# Designing a nanobody against a DeoR-like helix-turn-helix domain

How can a binder grip a surface that is part oily, part charged and part flexible? This site, on a DeoR-like helix-turn-helix domain-containing protein from Streptomyces, mixes helical leucines and arginines with loops, one of them rich in glycine. A nanobody must cover the nonpolar patches without leaving buried polar groups unpartnered.

Target sequence: MPEQITRRGWLLLAIQGEPGPISTGRAEQLLATTPWSCHRNTARKDLRALHRRGLLRAVEANGRRTYTPTITGGGAG

Starting nanobody: QVQLQESGGGLVQAGGSLRLSCAVSGITSSDYNMYWYRQAPGKQRELVAIIIIGVGTFYADSAKGRFTISRDNTKNTVYLQMDNLKPEDTAVYYCNAESNGLDYWGQGTQVTVSS

Backbone model:
Amino acid sequence: MPEQITRRGWLLLAIQGEPGPISTGRAEQLLATTPWSCHRNTARKDLRALHRRGLLRAVEANGRRTYTPTITGGGAG
Amino acid sequence: QVQLQESGGGLVQAGGSLRLSCAVSGITSSDYNMYWYRQAPGKQRELVAIIIIGVGTFYADSAKGRFTISRDNTKNTVYLQMDNLKPEDTAVYYCNAESNGLDYWGQGTQVTVSS
């Protein structure tokens, strides 16, 4: 079977490639480059789900919530 | 009926190694993102390692370079190889299978690393 990548799995990979913390707005921009159909709240829900599972750490500054990965890719370490 | 059953935990000296197993039944593990979490007494559960379908493996900073997650699809089993263990790795380790918000948890296996 071909490998299946989910929208949230793709987003996590994209976040790993970002130079700094991710806002909801930046996540919306990243998802907009994909063929997935997204609601206006999709990015926020995806980020919250990834955070809830421990894949992202939340950073609060100036009333703004951003996220950074808690994990790094690497295969064998 | 879905079951995730962890094994391979125990008491080990610092610097030692353990391999944890998560035997999966009732689902095909390769259809799920597979996680290892751990929880030490009085602390929040933390992510250790994950296999993301179609992407690969990822590790928490505390695990990278020492732990390796893998999957044997012929045995429907997920492993966590833990090398160079430290006392701060002492915790109950949990296996988790997740797809699109649906998830299943194992009961956990105790790992104790003595100094």

All structures and changes in binding here come from computation, not measurement. Numbering is sequential along each chain and follows no antibody scheme. Each candidate is made from, and compared with, the best design so far, called the template.

## Candidate 1

What follows from changing D to Q at position 103, in the binder's CDR3?

The edit is computed to be unfavorable. It removes a negative charge, but neither this candidate nor the starting design has a reliable pose, so contacts cannot explain the result.

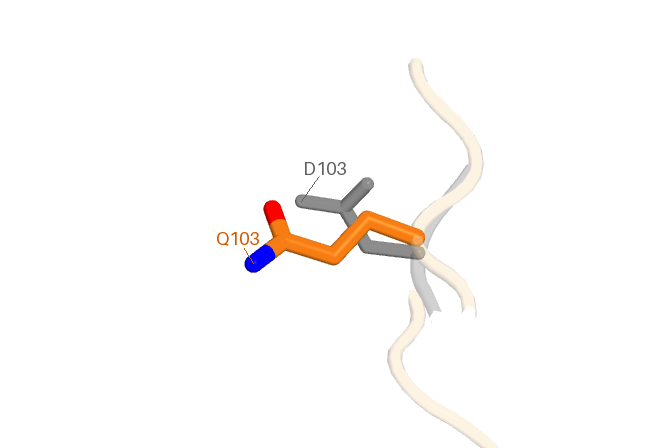
D to Q at position 103, with the old binder laid onto the new pose, the old side chain gray and the new one orange; target residues, blue in the close-ups, are too distant to appear. Each close-up shows one of several predicted models, with close polar atoms joined by dashes; only those that persist from model to model count as bonds in the text.

## Candidate 2

How does F to W at position 58, in CDR2, fare?

The larger ring is computed to be unfavorable. Placement on the target remains uncertain, leaving the cause unknown.

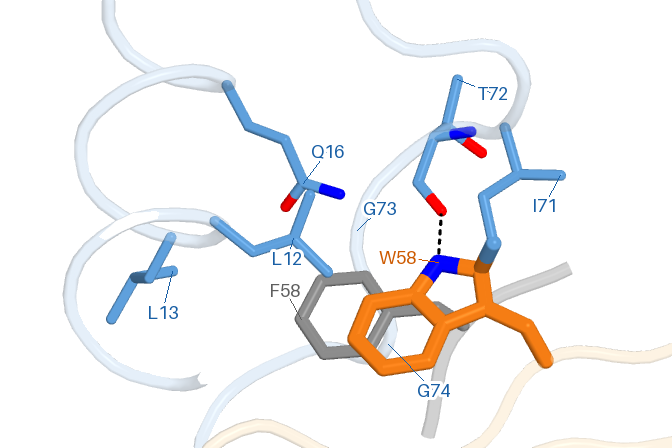
F to W at position 58, near target L12, Q16 and I71.

## Candidate 3

What is the effect of I to V at position 50, in CDR2?

This edit is computed to be strongly favorable, and the candidate becomes the template. A credible pose emerges, with V50 grazing target L55. Losing one carbon may let neighboring residues settle, though so light a contact hardly explains the gain.

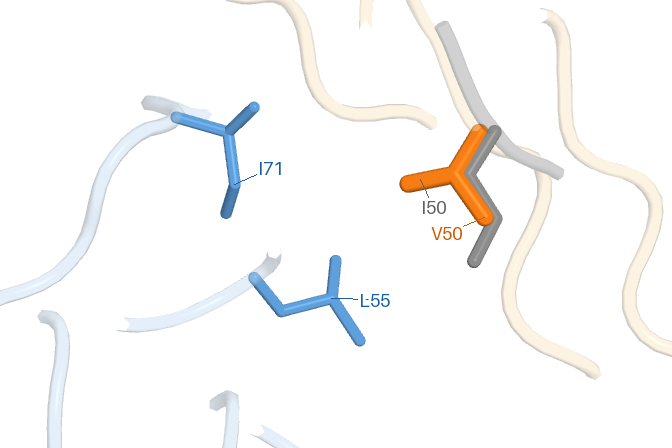
I to V at position 50, near target L55 and I71.

## Candidate 4

What happens with Y to F at position 35, in CDR1?

Removing the hydroxyl is computed to be unfavorable. Both rings rest against target R53 and L55, so the contacts do not show what the hydroxyl contributes.

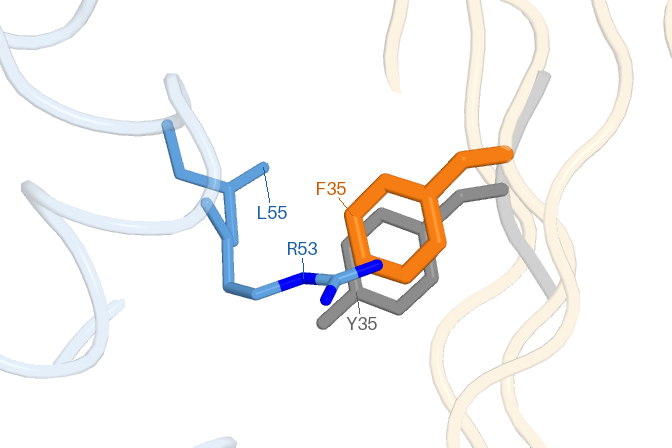
Y to F at position 35, beside target R53 and L55.

## Candidate 5

How do G to I at position 54, in CDR2, and E to L at position 98, in CDR3, fare together?

The pair is computed to be strongly unfavorable. In the template, G54 brushes target E3, Q4 and I5, while E98 lies against target R53. The candidate has no reliable pose. Added bulk or lost charge could be responsible.

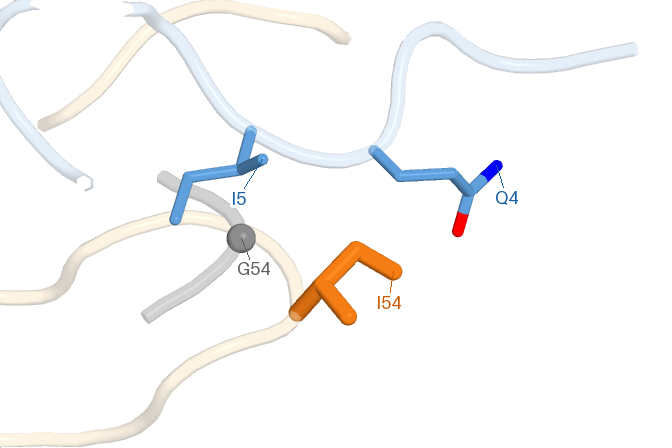
G to I at position 54, near target Q4 and I5.

## Candidate 6

What comes of Y to L at position 35?

Leucine here is computed to be strongly unfavorable, and the pose becomes uncertain. Since phenylalanine preserves the packing on target R53 and L55, a flat ring probably suits this surface better than a branched chain.

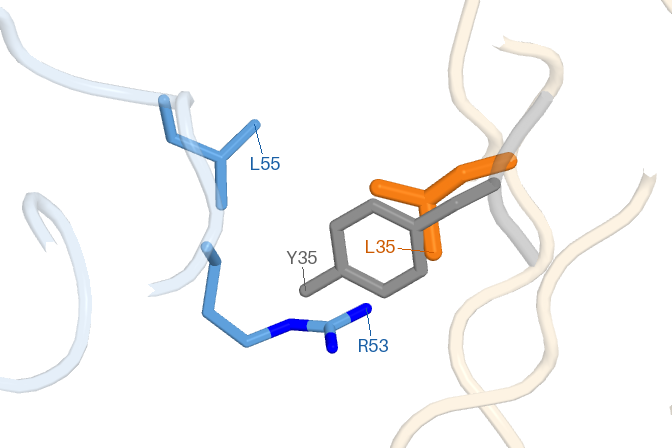
Y to L at position 35, with target R53 and L55.

## Candidate 7

What does F to Y at position 58 do?

The added hydroxyl is computed to be strongly unfavorable. The template's F58 nestles against target Q16, I71, T72 and G73, whereas the tyrosine candidate cannot be placed with confidence. Space here may be limited.

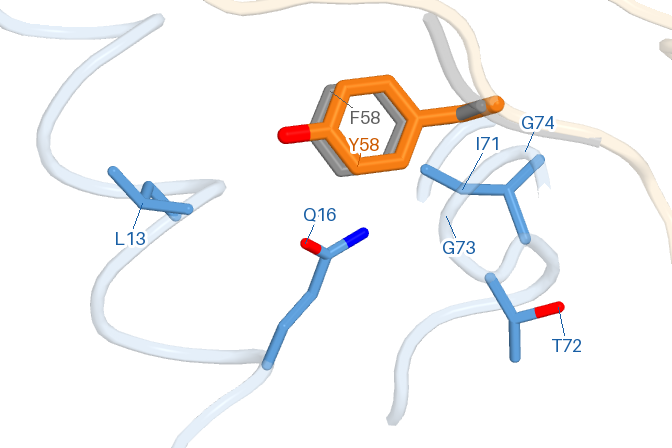
F to Y at position 58, near target Q16, I71, T72 and G73.

## Candidate 8

How does F to L at position 58 compare?

It is computed to be favorable, and L58 joins V50 in the template. Leucine keeps contact with target I71 and T72 but gives up Q16 and G73. Given the tryptophan and tyrosine results, a compact nonpolar fit seems to matter more than reach.

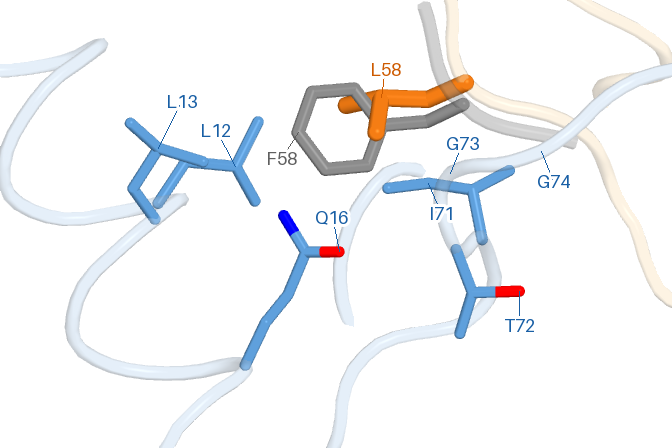
F to L at position 58, near target Q16, I71 and T72.

## Candidate 9

What results from I to F at position 52 with T to P at position 57, both in CDR2?

Together they are computed to be favorable, and both enter the template. Where I52 meets only target L12, F52 spans G9, L12, L50 and L55, a nonpolar patch suited to a broad ring. Binder L58 also gains target L12. T57 skims target G73 and G74, and P57 only G73. Proline may stiffen the loop, but neither edit can take sole credit.

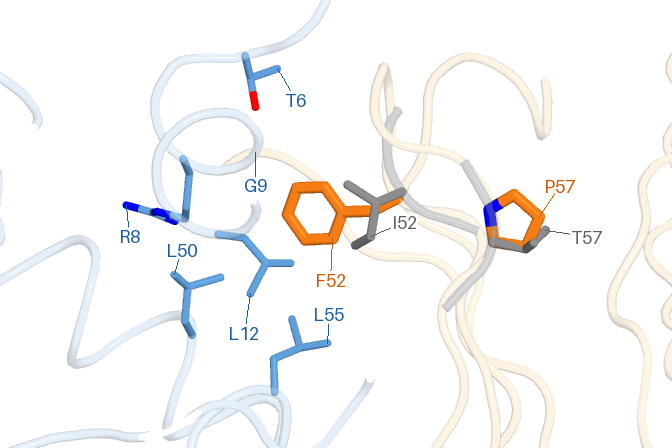
I to F at position 52 and T to P at position 57, with target G9, L12, L50 and L55.

## Candidate 10

What about D to N at position 31, in CDR1, with L to F at position 58?

This combination is computed to be strongly unfavorable. Neither residue at 31 holds a lasting contact. F58 adds target Q16, G73 and G74 but leaves T72, and new backbone hydrogen bonds form to the target's tail. Meanwhile, binder Y35 loses target L55, binder L47 loses target I71, and binder Y37 loses a hydrogen bond to target R53. These losses may outweigh the gains.

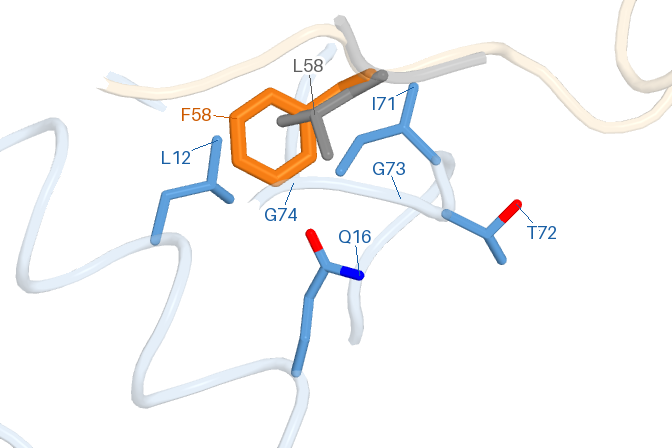
L to F at position 58, among target L12, Q16, I71 and G74.

## Candidate 11

How does I to V at position 53, in CDR2, fare alongside L to F at position 58?

The two edits are computed to be strongly unfavorable. I53 lightly touches target E3 through T6; V53 presses on E3 and T6. F58 again spreads toward target Q16, and binder E98 gains a salt bridge to target R53. However, the binder's Y37 bond and L47 packing disappear again, as does its Y59 contact with target G74.

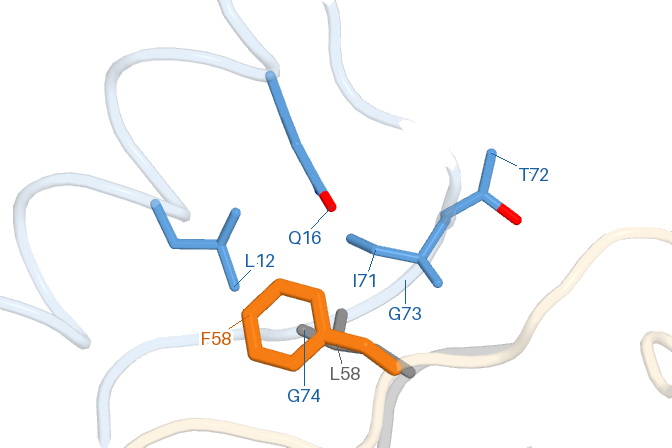
L to F at position 58, with target L12, Q16, I71 and G73.

## Candidate 12

What happens when G to M at position 54 accompanies L to F at position 58?

The result is computed to be unfavorable. The pose shifts, and M54 trades glycine's backbone hydrogen bond to target E3 for packing on target M1 and T6 and a backbone bond to target G77. Binder F52 leaves target L50. The binder's Y37 bond and L47 packing are lost, as in both preceding candidates, which suggests that F58 disturbs the fit.

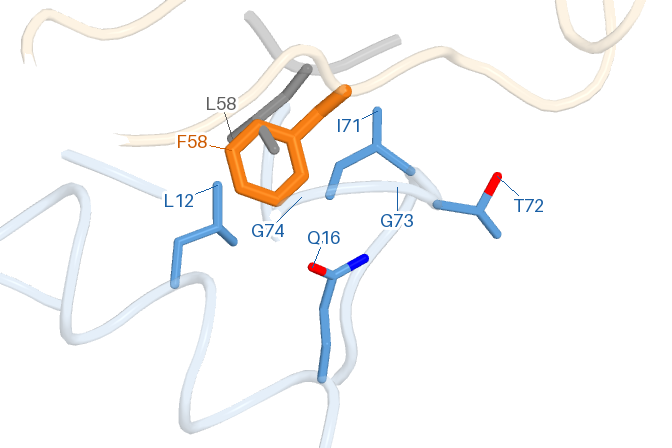
L to F at position 58, beside target Q16, I71 and G74.

## Candidate 13

What does G to V at position 54 do alone?

Valine is computed to be strongly unfavorable. It meets target T6, but the backbone bond to target E3 is gone. Binder Y37, F52 and V55 also lose contacts with target R53, L50 and I5, respectively. Glycine probably permits a close approach or loop shape that side chains hinder.

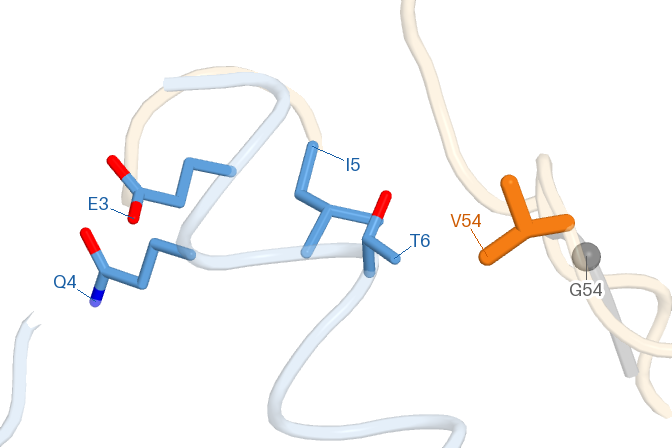
G to V at position 54, near target E3, I5 and T6.

## Candidate 14

What is the effect of F to Q at position 52?

The polar replacement is computed to be unfavorable. Q52 keeps target L12 but loses G9, L50 and L55. An amide is likely a poor match for these leucines, supporting a role for the ring in candidate 9.

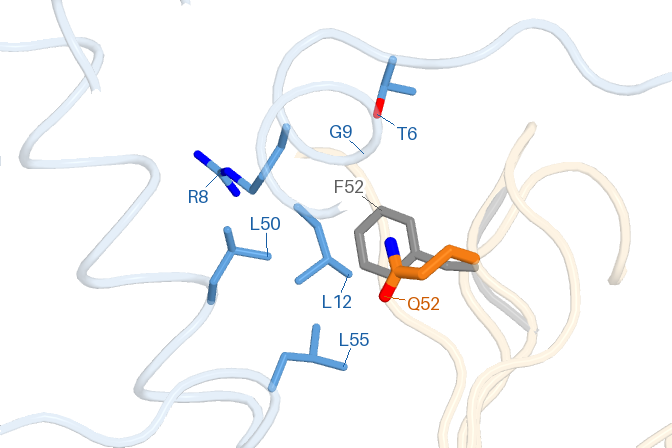
F to Q at position 52, with target G9, L12, L50 and L55.

## Candidate 15

How does I to V at position 53 fare by itself?

Shortening this side chain is computed to be unfavorable. Light contact along target E3 through T6 narrows to packing on E3. The penalty is smaller than in candidate 11, suggesting that F58 adds to the cost there.

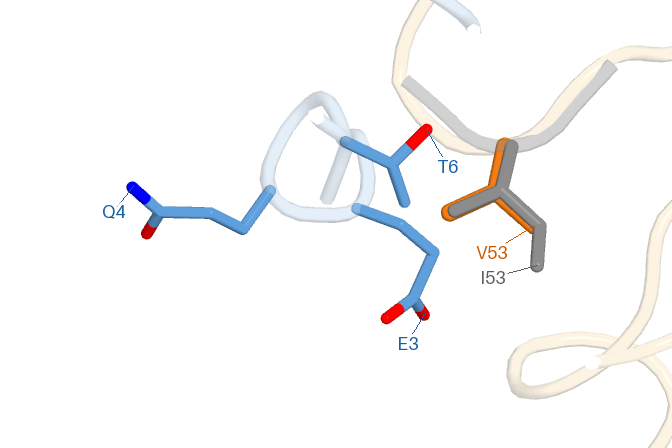
I to V at position 53, near target E3, Q4 and T6.

## Candidate 16

What comes of D to Y at position 103?

This edit is computed to be strongly unfavorable. Aspartate's salt bridge with target R53 gives way to ring packing. Binder V50 gains packing on target L55 and I71, but Y37 loses a bond to target R53, and F52 loses target G9 and L50. With glutamine also disfavored, the negative charge probably matters.

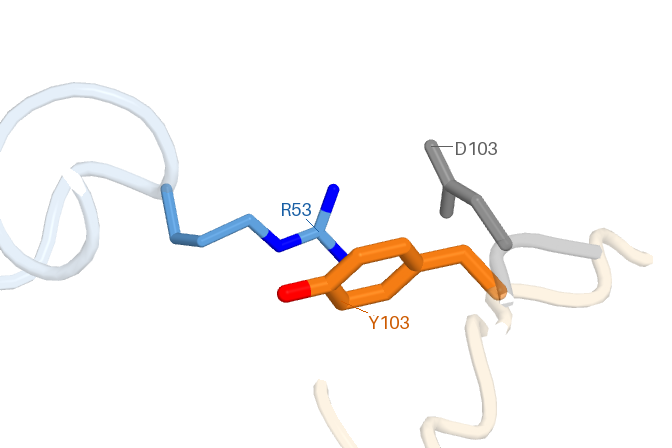
D to Y at position 103, beside target R53.

## Candidate 17

What follows from G to R at position 54 with N to G at position 96, in CDR3?

Jointly, they are computed to be strongly unfavorable. R54 bonds to the backbone of target E3 and lies along E3, Q4 and I5, but G96 cannot replace asparagine's hydrogen bond to target R53. Binder S30 gains a bond to target E3, while binder D31 comes near that same acid, a likely repulsion. Binder Y35, Y37 and F52 each lose a contact. Either edit could drive the loss.

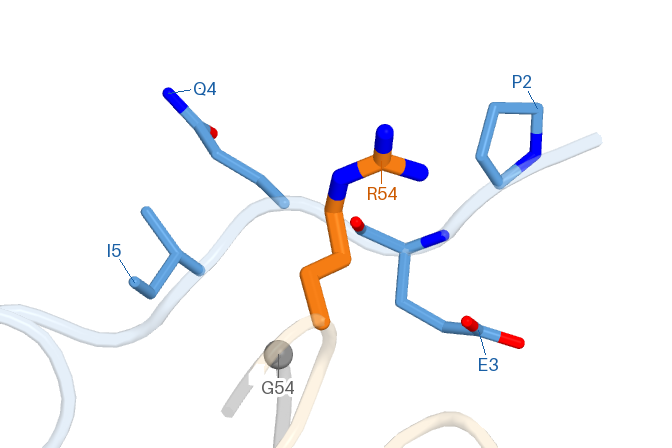
G to R at position 54, with target P2, E3, Q4 and I5.

## Candidate 18

How does S to D at position 30, in CDR1, fare?

The added acid is computed to be unfavorable. Serine just reaches target E3, whereas aspartate makes no stable contact, possibly because the two negative charges repel.

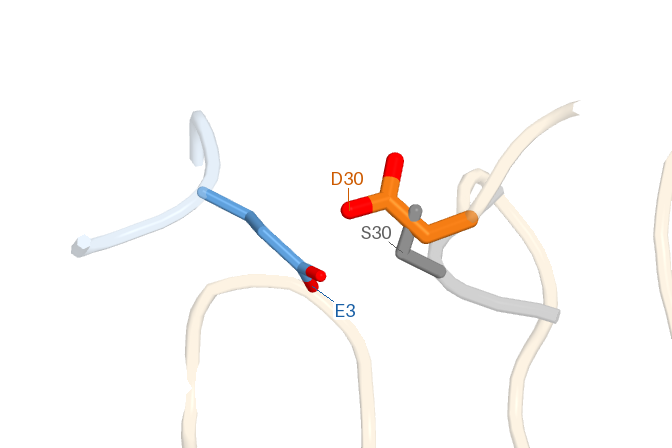
S to D at position 30, near target E3.

## Candidate 19

What happens with Y to G at position 35?

Removing the side chain is computed to be strongly unfavorable. Nothing replaces the ring against target R53 and L55, and no dependable pose remains. As with leucine, the missing aromatic face is the likely cause.

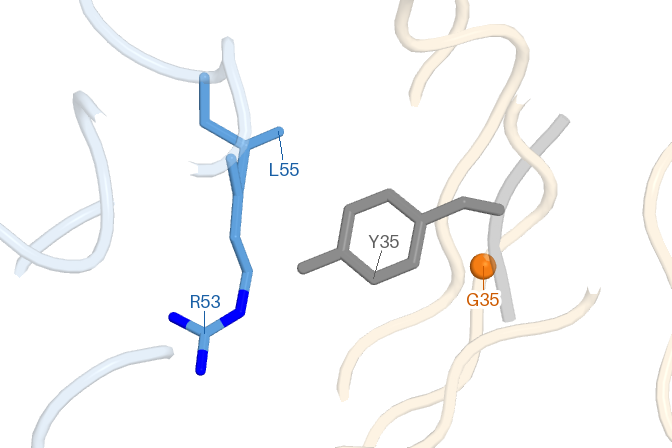
Y to G at position 35, with target R53 and L55.

## What this target wants from a binder

Candidate 9 is the best design overall, carrying I to V at position 50, I to F at position 52, T to P at position 57 and F to L at position 58. It is predicted to bind far better than the start, with moderate confidence in its interface.

Final sequence: QVQLQESGGGLVQAGGSLRLSCAVSGITSSDYNMYWYRQAPGKQRELVAVIFIGVGPLYADSAKGRFTISRDNTKNTVYLQMDNLKPEDTAVYYCNAESNGLDYWGQGTQVTVSS

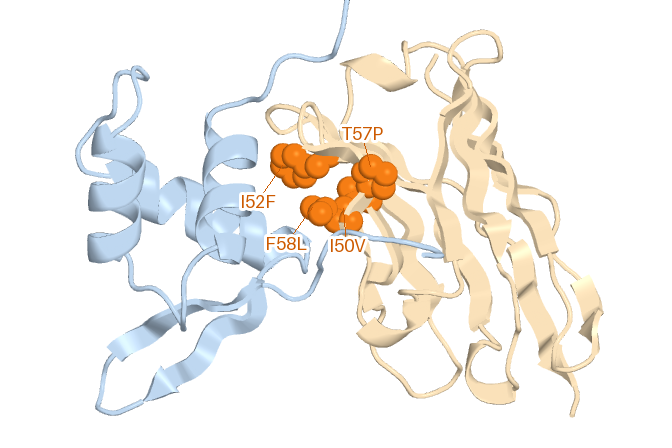
The whole final complex, with the target pale blue, the binder pale orange and side chains that differ from the start as orange spheres.

The predictions favor surrounding target R53 with complementary binder groups: an aromatic ring at 35, preferably tyrosine, hydrogen bonds from Y37 and N96, packing from E98, and an acid at 103.

On the target's nonpolar surface, they favor a broad hydrophobic ring at binder position 52, with compact valine at 50 and leucine at 58. Binder L47 and V55 extend this packing.

At the edges, glycine at 54 and isoleucine at 53 are favored beside target E3, which forms a modelled salt bridge with binder R71. Binder Y59 and K64 hold the target's T72 loop through hydrogen bonds, though these framework and edge contacts are not all tested by edits.

The predictions argue against aromatic rings at 58, side chains at 54, glutamine at 52, an added acid near target E3, and edits that gain peripheral contacts at the expense of those around target R53.